# Fitting a minibinder to a greasy, positively edged site

How can a small protein cover exposed hydrophobic side chains while accommodating the lysine and arginines beside them? That is the problem posed by this site on a *Bacillus* uracil-DNA glycosylase-like domain-containing protein.

Target sequence, possibly one domain of the protein: MMTNKLNQIIKKYSYPSINGVYLRPGLYSNNDTNPNIFLVGYNPATPIHIDDLKQSAYQNLILSHKNFISYYEALRVKKGKRKQSPTRKRINDLVTKVFTETNEVMFETNIFSYPTSKEKELRALPKDVIEEVKQPFIEMLHTIQPSIILVHGKRAFINLISILQNLNFLSKDFIFQKQPTFEFLYPNSNKTCTIIPYRHLSRIENQSYQQFQKCLIHEINYKK

Starting minibinder: LADADYKNTTDEQKVQILILVAQNAGDDLGDEVWDEIIAWLWGEIELDDEVTERIRRIIRRAEQ

A model of the two together, with the target as the first chain:
Amino acid sequence: MMTNKLNQIIKKYSYPSINGVYLRPGLYSNNDTNPNIFLVGYNPATPIHIDDLKQSAYQNLILSHKNFISYYEALRVKKGKRKQSPTRKRINDLVTKVFTETNEVMFETNIFSYPTSKEKELRALPKDVIEEVKQPFIEMLHTIQPSIILVHGKRAFINLISILQNLNFLSKDFIFQKQPTFEFLYPNSNKTCTIIPYRHLSRIENQSYQQFQKCLIHEINYKK
Amino acid sequence: LADADYKNTTDEQKVQILILVAQNAGDDLGDEVWDEIIAWLWGEIELDDEVTERIRRIIRRAEQ
């Protein structure tokens, strides 16, 4: 299997955390290429536990987008849920459209790699665990240095800003563009990252979604 | 920035406001109000006066 840096980080952090819940650093469909776009939420849904799979099996599963999605959909159906949530369907549509129109791969990730059924369950974790489960995102950001971060949801945005400040990536004098986006410069690099803030994908209306897709595609083409 | 005309703001001003709100109000804002601020950022709506005044108060406090 391919040994790119992103896959190594995903494997490194695919271990059971508190309550036997596996961390979920992220997913993407082209394991041979480092993605240039991060799609960033707050934390994953639908936990997978150590009792469901041995660690080596989980690590192999999460490194295969097709196999993970098949397992995940089967797990949801077994639990009496829809095969695909509205959020999953919108993510799949966006990822496909972006690849079709720009040839760019999107990496589906979250600020916190710890899945929960509800966001408040994440916030109830001990502070040292909350810091632990944030480290996969920080390491992936440092190592991969995407050109574009799409951040969706209030808590994802708040925590992204805090991370960028703590890393000294976000100066008090922000760099701005003419669209509702902003950018920062990676330290010791000529590379910038454009941040595109958006509402949680579960609450998208069609007109807003179309305008958002247009902006994203524009930013991708500009940065080529 | 607290005294800006929120009905006639540049995209740059809107982003500055969003970042200051995120830094200073955080989880005190409800998700629905946050979604309104994002819709305003994208030019889909005008903010209502109540939300505008909440934002002004947050930014004035931050600028002190």
């Amino acid at each position: 299997m391919m040994t790119n840096k992103l896959n190594q980080i995903i494997k490194k952090y695919s271990y059971p955390s508190i309550n036997g819940v596996y961390l979920r650093p992220g997913l993407y469909s082209n394991n041979d290429t480092n993605p240039n776009i991060f799609l960033v939420g707050y934390n994953p849904a639908t936990p997978i536990h150590i009792d469901d799979l041995k660690q080596s099996a989980y690590q192999n599963l999460i490194l295969s987008h097709k196999n993970f999605i098949s397992y995940y959909e089967a797990l949801r159906v077994k639990k009496g849920k829809r095969k695909q949530s509205p959020t999953r369907k919108r993510i799949n549509d966006l990822v496909t459209k972006v690849f079709t129109e720009t040839n760019e791969v999107m990496f589906e990730t979250n600020i916190f790699s710890y899945p929960t059924s509800k966001e408040k369950e994440l916030r109830a974790l001990p502070k040292d665990v909350i810091e632990e489960v944030k480290q996969p995102f920080i390491e992936m950001l440092h190592t991969i240095q995407p050109s574009i971060i799409l951040v969706h949801g209030k808590r994802a945005f708040i925590n992204l800003i805090s991370i960028l400040q703590n890393l000294n990536f976000l100066s008090k004098d922000f760099i701005f563009q003419k669209q509702p986006t902003f950018e920062f410069l990676y330290p010791n690099s000529n590379k910038t990252c454009t941040i595109i803030p958006y509402r949680h994908l579960s609450r998208i209306e069609n007109q807003s979604y179309q305008q958002f897709q247009k902006c994203l595609i524009h930013e991708i083409n500009y940065k080529k | 920035l607290a005294d800006a005309d929120y009905k006639n703001t540049t995209d740059e001003q809107k982003v500055q406001i969003l970042i200051l709100v995120a830094q200073n109000a955080g989880d005190d804002l409800g998700d629905e109000v946050w979604d309104e601020i994002i819709a305003w950022l994208w030019g889909e709506i005008e903010l209502d006066d109540e939300v505008t005044e909440r934002i002004r108060r947050i930014i004035r406090r931050a600028e002190q």

All structures and binding effects here come from computer modelling, not measurement. Binder positions run from 1 to 64, and higher numbers belong to the target. Each variant is compared with the parent sequence, the best design so far.

## The faces of helices 1 and 2

What follows from D to L at position 35 and A to E at position 39, both in helix 2?

Computed binding goes down sharply. D35 lies against target R199 and forms a salt bridge with R203, while A39 only grazes R199. The variant has no reliable bound arrangement. Leucine cannot keep the salt bridge, which may contribute, but the swaps' effects cannot be separated.

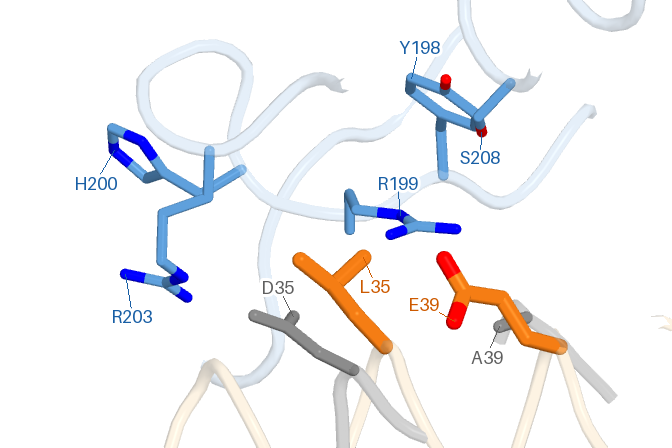
D to L at 35 and A to E at 39, overlaid on the parent's pose near target R199 and R203, with old side chains gray, new ones orange and target residues blue. Only one of the repeated predictions is pictured each time, with dashes for its possible hydrogen bonds; the text counts only contacts that most of the models share.

How does L to K at position 18, in helix 1, fare?

The variant is predicted to bind more weakly. L18 rests on target F157 and P197, whereas lysine finds no lasting partner. The binder shifts, gaining contacts with target G153, I158 and R203 but losing others with F176, Q179 and P180. A charge probably suits this nonpolar spot poorly.

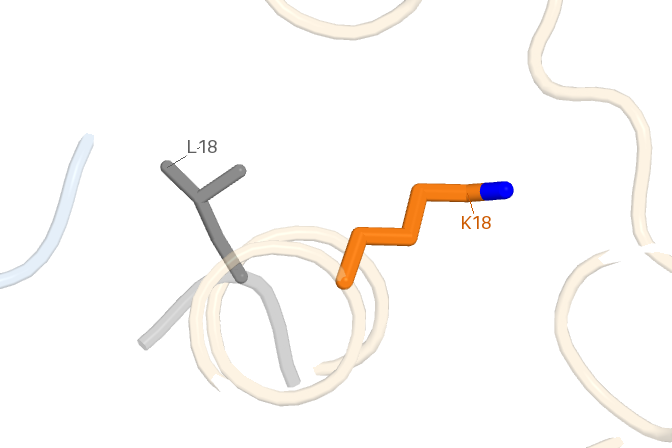
L to K at 18, with the old binder overlaid on the new pose.

What about I to E at position 19, in helix 1, with W to H at position 42, in helix 2?

The calculation strongly disfavors the pair and cannot place the binder with confidence. In the parent sequence, I19 meets target F174 and F182. W42 nestles among P180, I196, Y198, F212 and C215 and hydrogen-bonds to the P197 backbone. Both swaps remove hydrophobic surface, so either could be responsible.

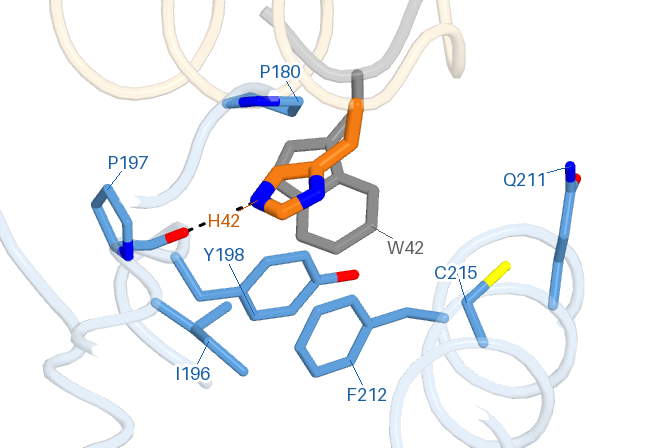
W to H at 42, among target P180, I196, P197, Y198, F212 and C215.

And if I to E at position 19 comes with W to F at position 34, in helix 2?

The predicted effect is negative. E19 keeps target F174 but loses F182. F34 retains tryptophan's contacts with K154 and F157 and adds G153, while binder A22 and L41 lose I158 and P197, respectively. The smaller drop hints that histidine contributes to the previous result, though no swap is isolated.

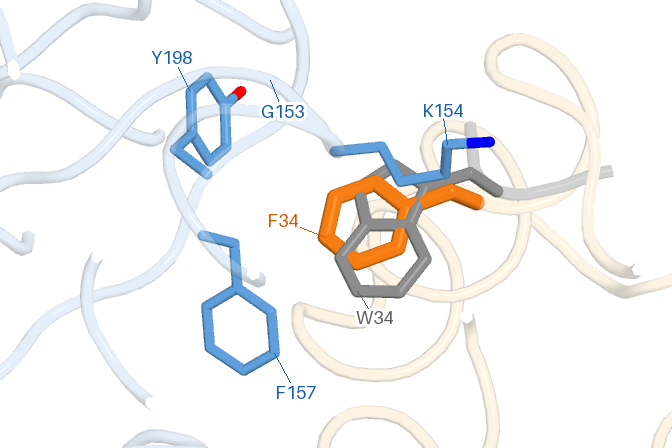
W to F at 34, beside target G153, K154, F157 and Y198.

What does Q to E at position 23, in helix 1, do?

It is expected to reduce affinity greatly. Q23 leans on target I161, and with glutamate no dependable complex emerges. The side chains are nearly the same shape, so the likely cost is a negative charge beside a hydrocarbon surface.

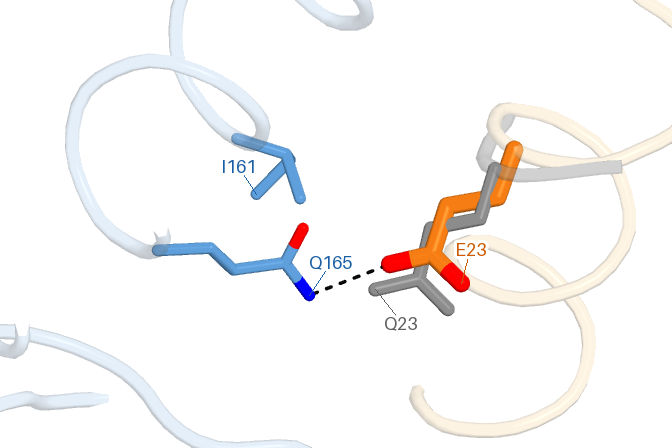
Q to E at 23, near target I161 and Q165.

How do W to I at position 42 and E to L at position 44, in the following loop, compare with the parent sequence?

Computed binding falls steeply, and the binder's placement becomes uncertain. Isoleucine lacks tryptophan's broad ring and its hydrogen-bond donor. Leucine cannot reproduce E44's salt bridge with target R199 or its hydrogen bond to S208. Hydrophobicity alone seems insufficient for this pair of positions.

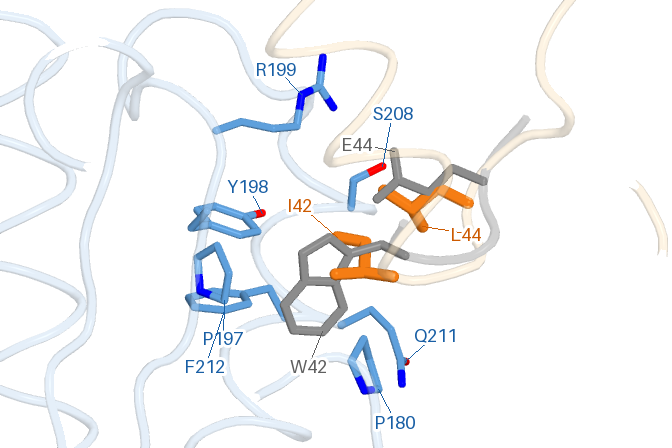
W to I at 42 and E to L at 44, near target P197, Y198, R199, S208 and F212.

What is the effect of I to E at position 38, in helix 2?

The variant is predicted to bind far more weakly. I38 sits against target Y198 and R199, but E38 yields no trustworthy pose. Despite the nearby arginine, this position appears to need nonpolar packing more than an opposite charge.

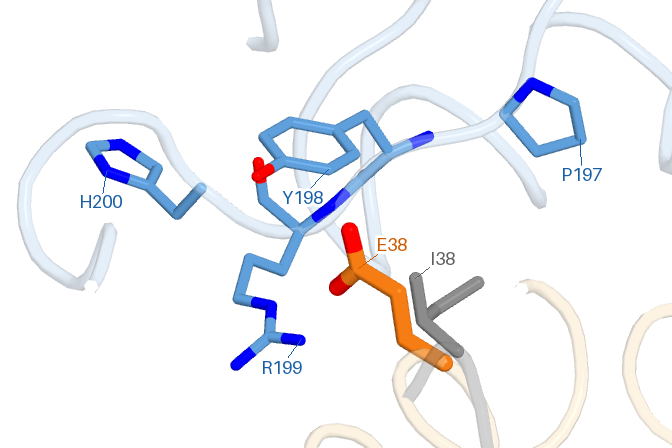
I to E at 38, overlaid on the parent's pose beside target Y198 and R199.

What happens when L to K at position 18 accompanies A to I at position 39?

The predicted effect is strongly negative, with no convincing docked arrangement. Lysine again replaces the leucine covering target F157 and P197, and isoleucine adds bulk near R199. The drop exceeds that for lysine alone, suggesting that I39 adds a cost in this background.

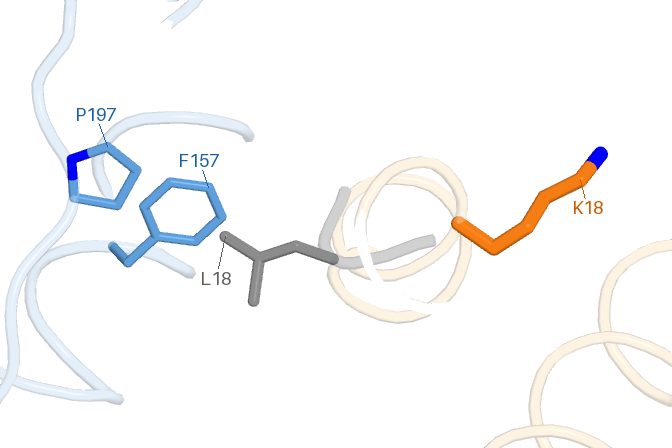
L to K at 18, overlaid on the parent's pose beside target F157 and P197.

How does the calculation treat I to R at position 19?

It disfavors the swap, so the starting design remains the parent sequence. Isoleucine touches target F174 and F182, while arginine leaves the pose unresolved. Together with the glutamate variants, this suggests that neither charge suits these aromatic neighbours.

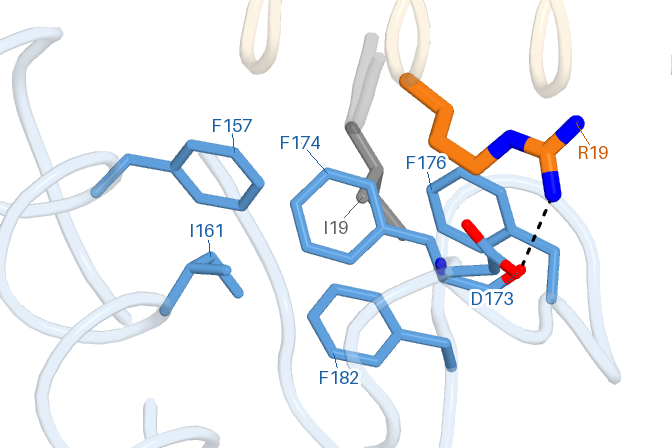
I to R at 19, near target F157, I161, F174, F176 and F182.

## Helix 3 and the interface rim

What comes of I to V at position 59, in helix 3?

Computed binding goes up, and V59 joins the parent sequence. Neither isoleucine nor the smaller valine touches the target consistently, and binder V15 loses its contact with P180. The contacts do not explain the gain.

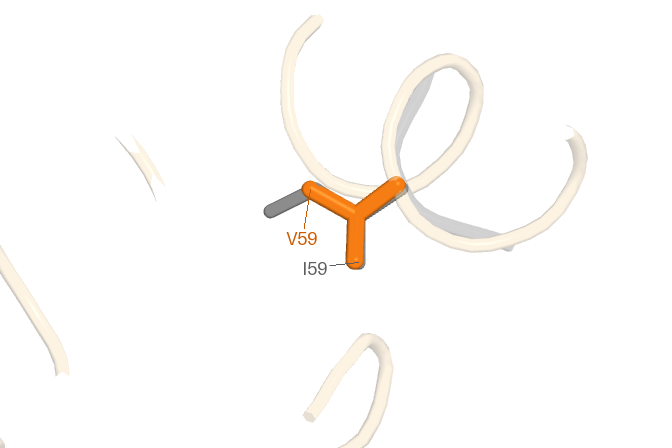
I to V at binder position 59.

Where do Q to I at position 23 and E to Q at position 44 lead?

They are expected to reduce affinity substantially. Residue 23 moves from target I161 to F176. Neutral Q44 hydrogen-bonds to Y198 and the S208 backbone but gives up the R199 salt bridge. Binder E12 and V15 also lose F176, and I19 loses F174. Either the missing charge pair or the rearranged packing could matter.

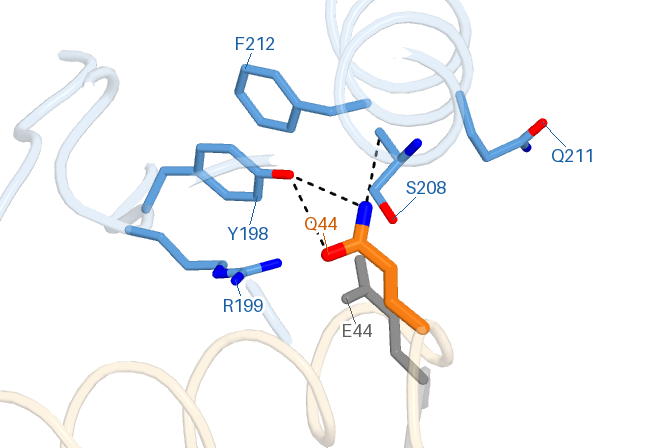
E to Q at 44, near target Y198, R199 and S208.

What about G to Q at position 26, in the loop after helix 1, with D to Q at position 35?

The pair is heavily disfavored by the calculation, which finds no reliable pose. G26 only brushes target K154 and I158, and glutamine might crowd or strain the loop. Position 35 again loses its acid near R199 and R203, although that change is never tested alone.

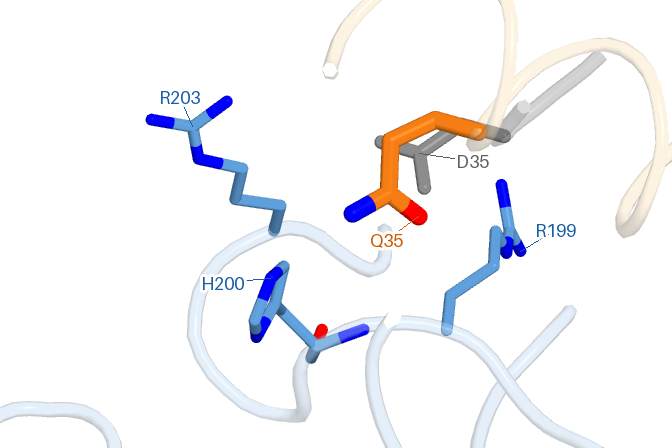
D to Q at 35, beside target R199, H200 and R203.

How do the loop swaps T to A at position 9 and D to E at position 27 fare?

This variant is predicted to bind more tightly, and both swaps are carried forward. Position 9 has no persistent target contact before or after, and E27 preserves aspartate's salt bridge with target R155. Glutamate's longer reach may ease that pairing, but the contacts single out neither swap.

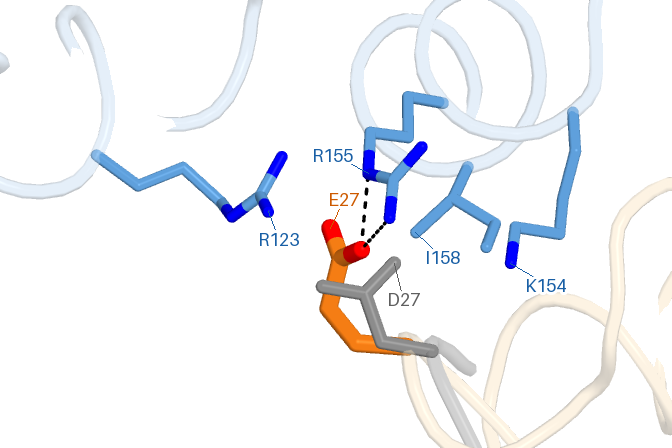
D to E at 27, near target K154, R155 and I158.

## Along helix 1

What results from D to P at position 11 and Q to R at position 16?

The pair is expected to enhance affinity and enters the parent sequence. D11 rests against target Q179, whereas P11 only skims Q177 and Q179. Q16 has no stable contact in the parent, but R16 lies against I175. Binder Q23 loses Q165. Arginine's long chain may add packing, and proline may suit the helix's beginning, but their shares are unknown.

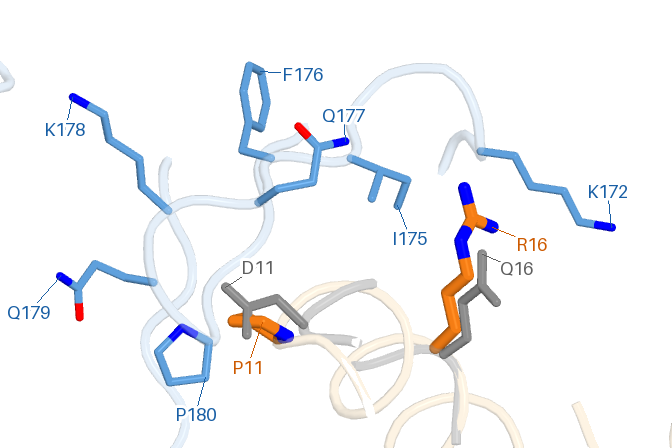
D to P at 11 and Q to R at 16, near target I175, Q177 and Q179.

What do I to L at position 19 and Q to R at position 23 do?

Computed binding drops markedly. L19 keeps isoleucine's current partners, target I161 and F182, and adds F157 and F174. Residue 23 leaves I161 and scarcely reaches Q165. Binder A22 and E27 lose I158, and L41 loses P197. Local gains apparently fail to offset losses elsewhere, though neither swap can be blamed alone.

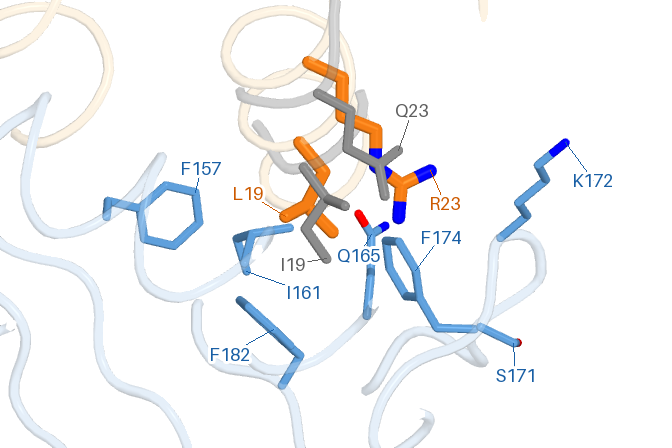
I to L at 19 and Q to R at 23, near target F157, I161, Q165, F174 and F182.

## The whole interface

The best design carries A9, P11, R16, E27 and V59, and is predicted to bind far more tightly than the start, in a confidently modelled complex.

Its sequence: LADADYKNATPEQKVRILILVAQNAGEDLGDEVWDEIIAWLWGEIELDDEVTERIRRIVRRAEQ

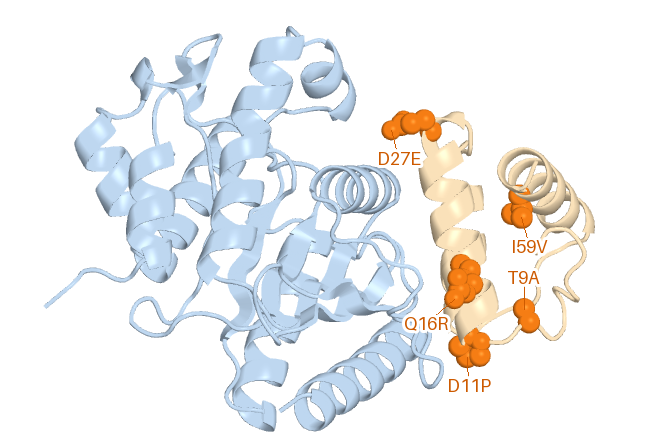
The final complex, with the target pale blue, the binder pale orange and side chains that differ from the start as orange spheres.

The predictions favor a hydrophobic centre. On helix 1, V15, L18, I19 and A22 cover the patch around target F157, I161 and F182. On helix 2, W34 meets K154 and F157, I38 and L41 supply aliphatic packing, and W42 offers a large ring with a hydrogen bond to the P197 backbone.

Around that centre, they favor acids facing the target's basic residues: E27 with R155, D31 with K154, and D35 and E44 near R199. Neutral Q23 suits target I161, and the long R16 side chain reaches I175.

The calculations argue against lysine at 18, either charge at 19, and glutamate at 23 or 38. Less directly, since the evidence comes from paired swaps, they also discourage shrinking W42 or removing the acids at 35 and 44.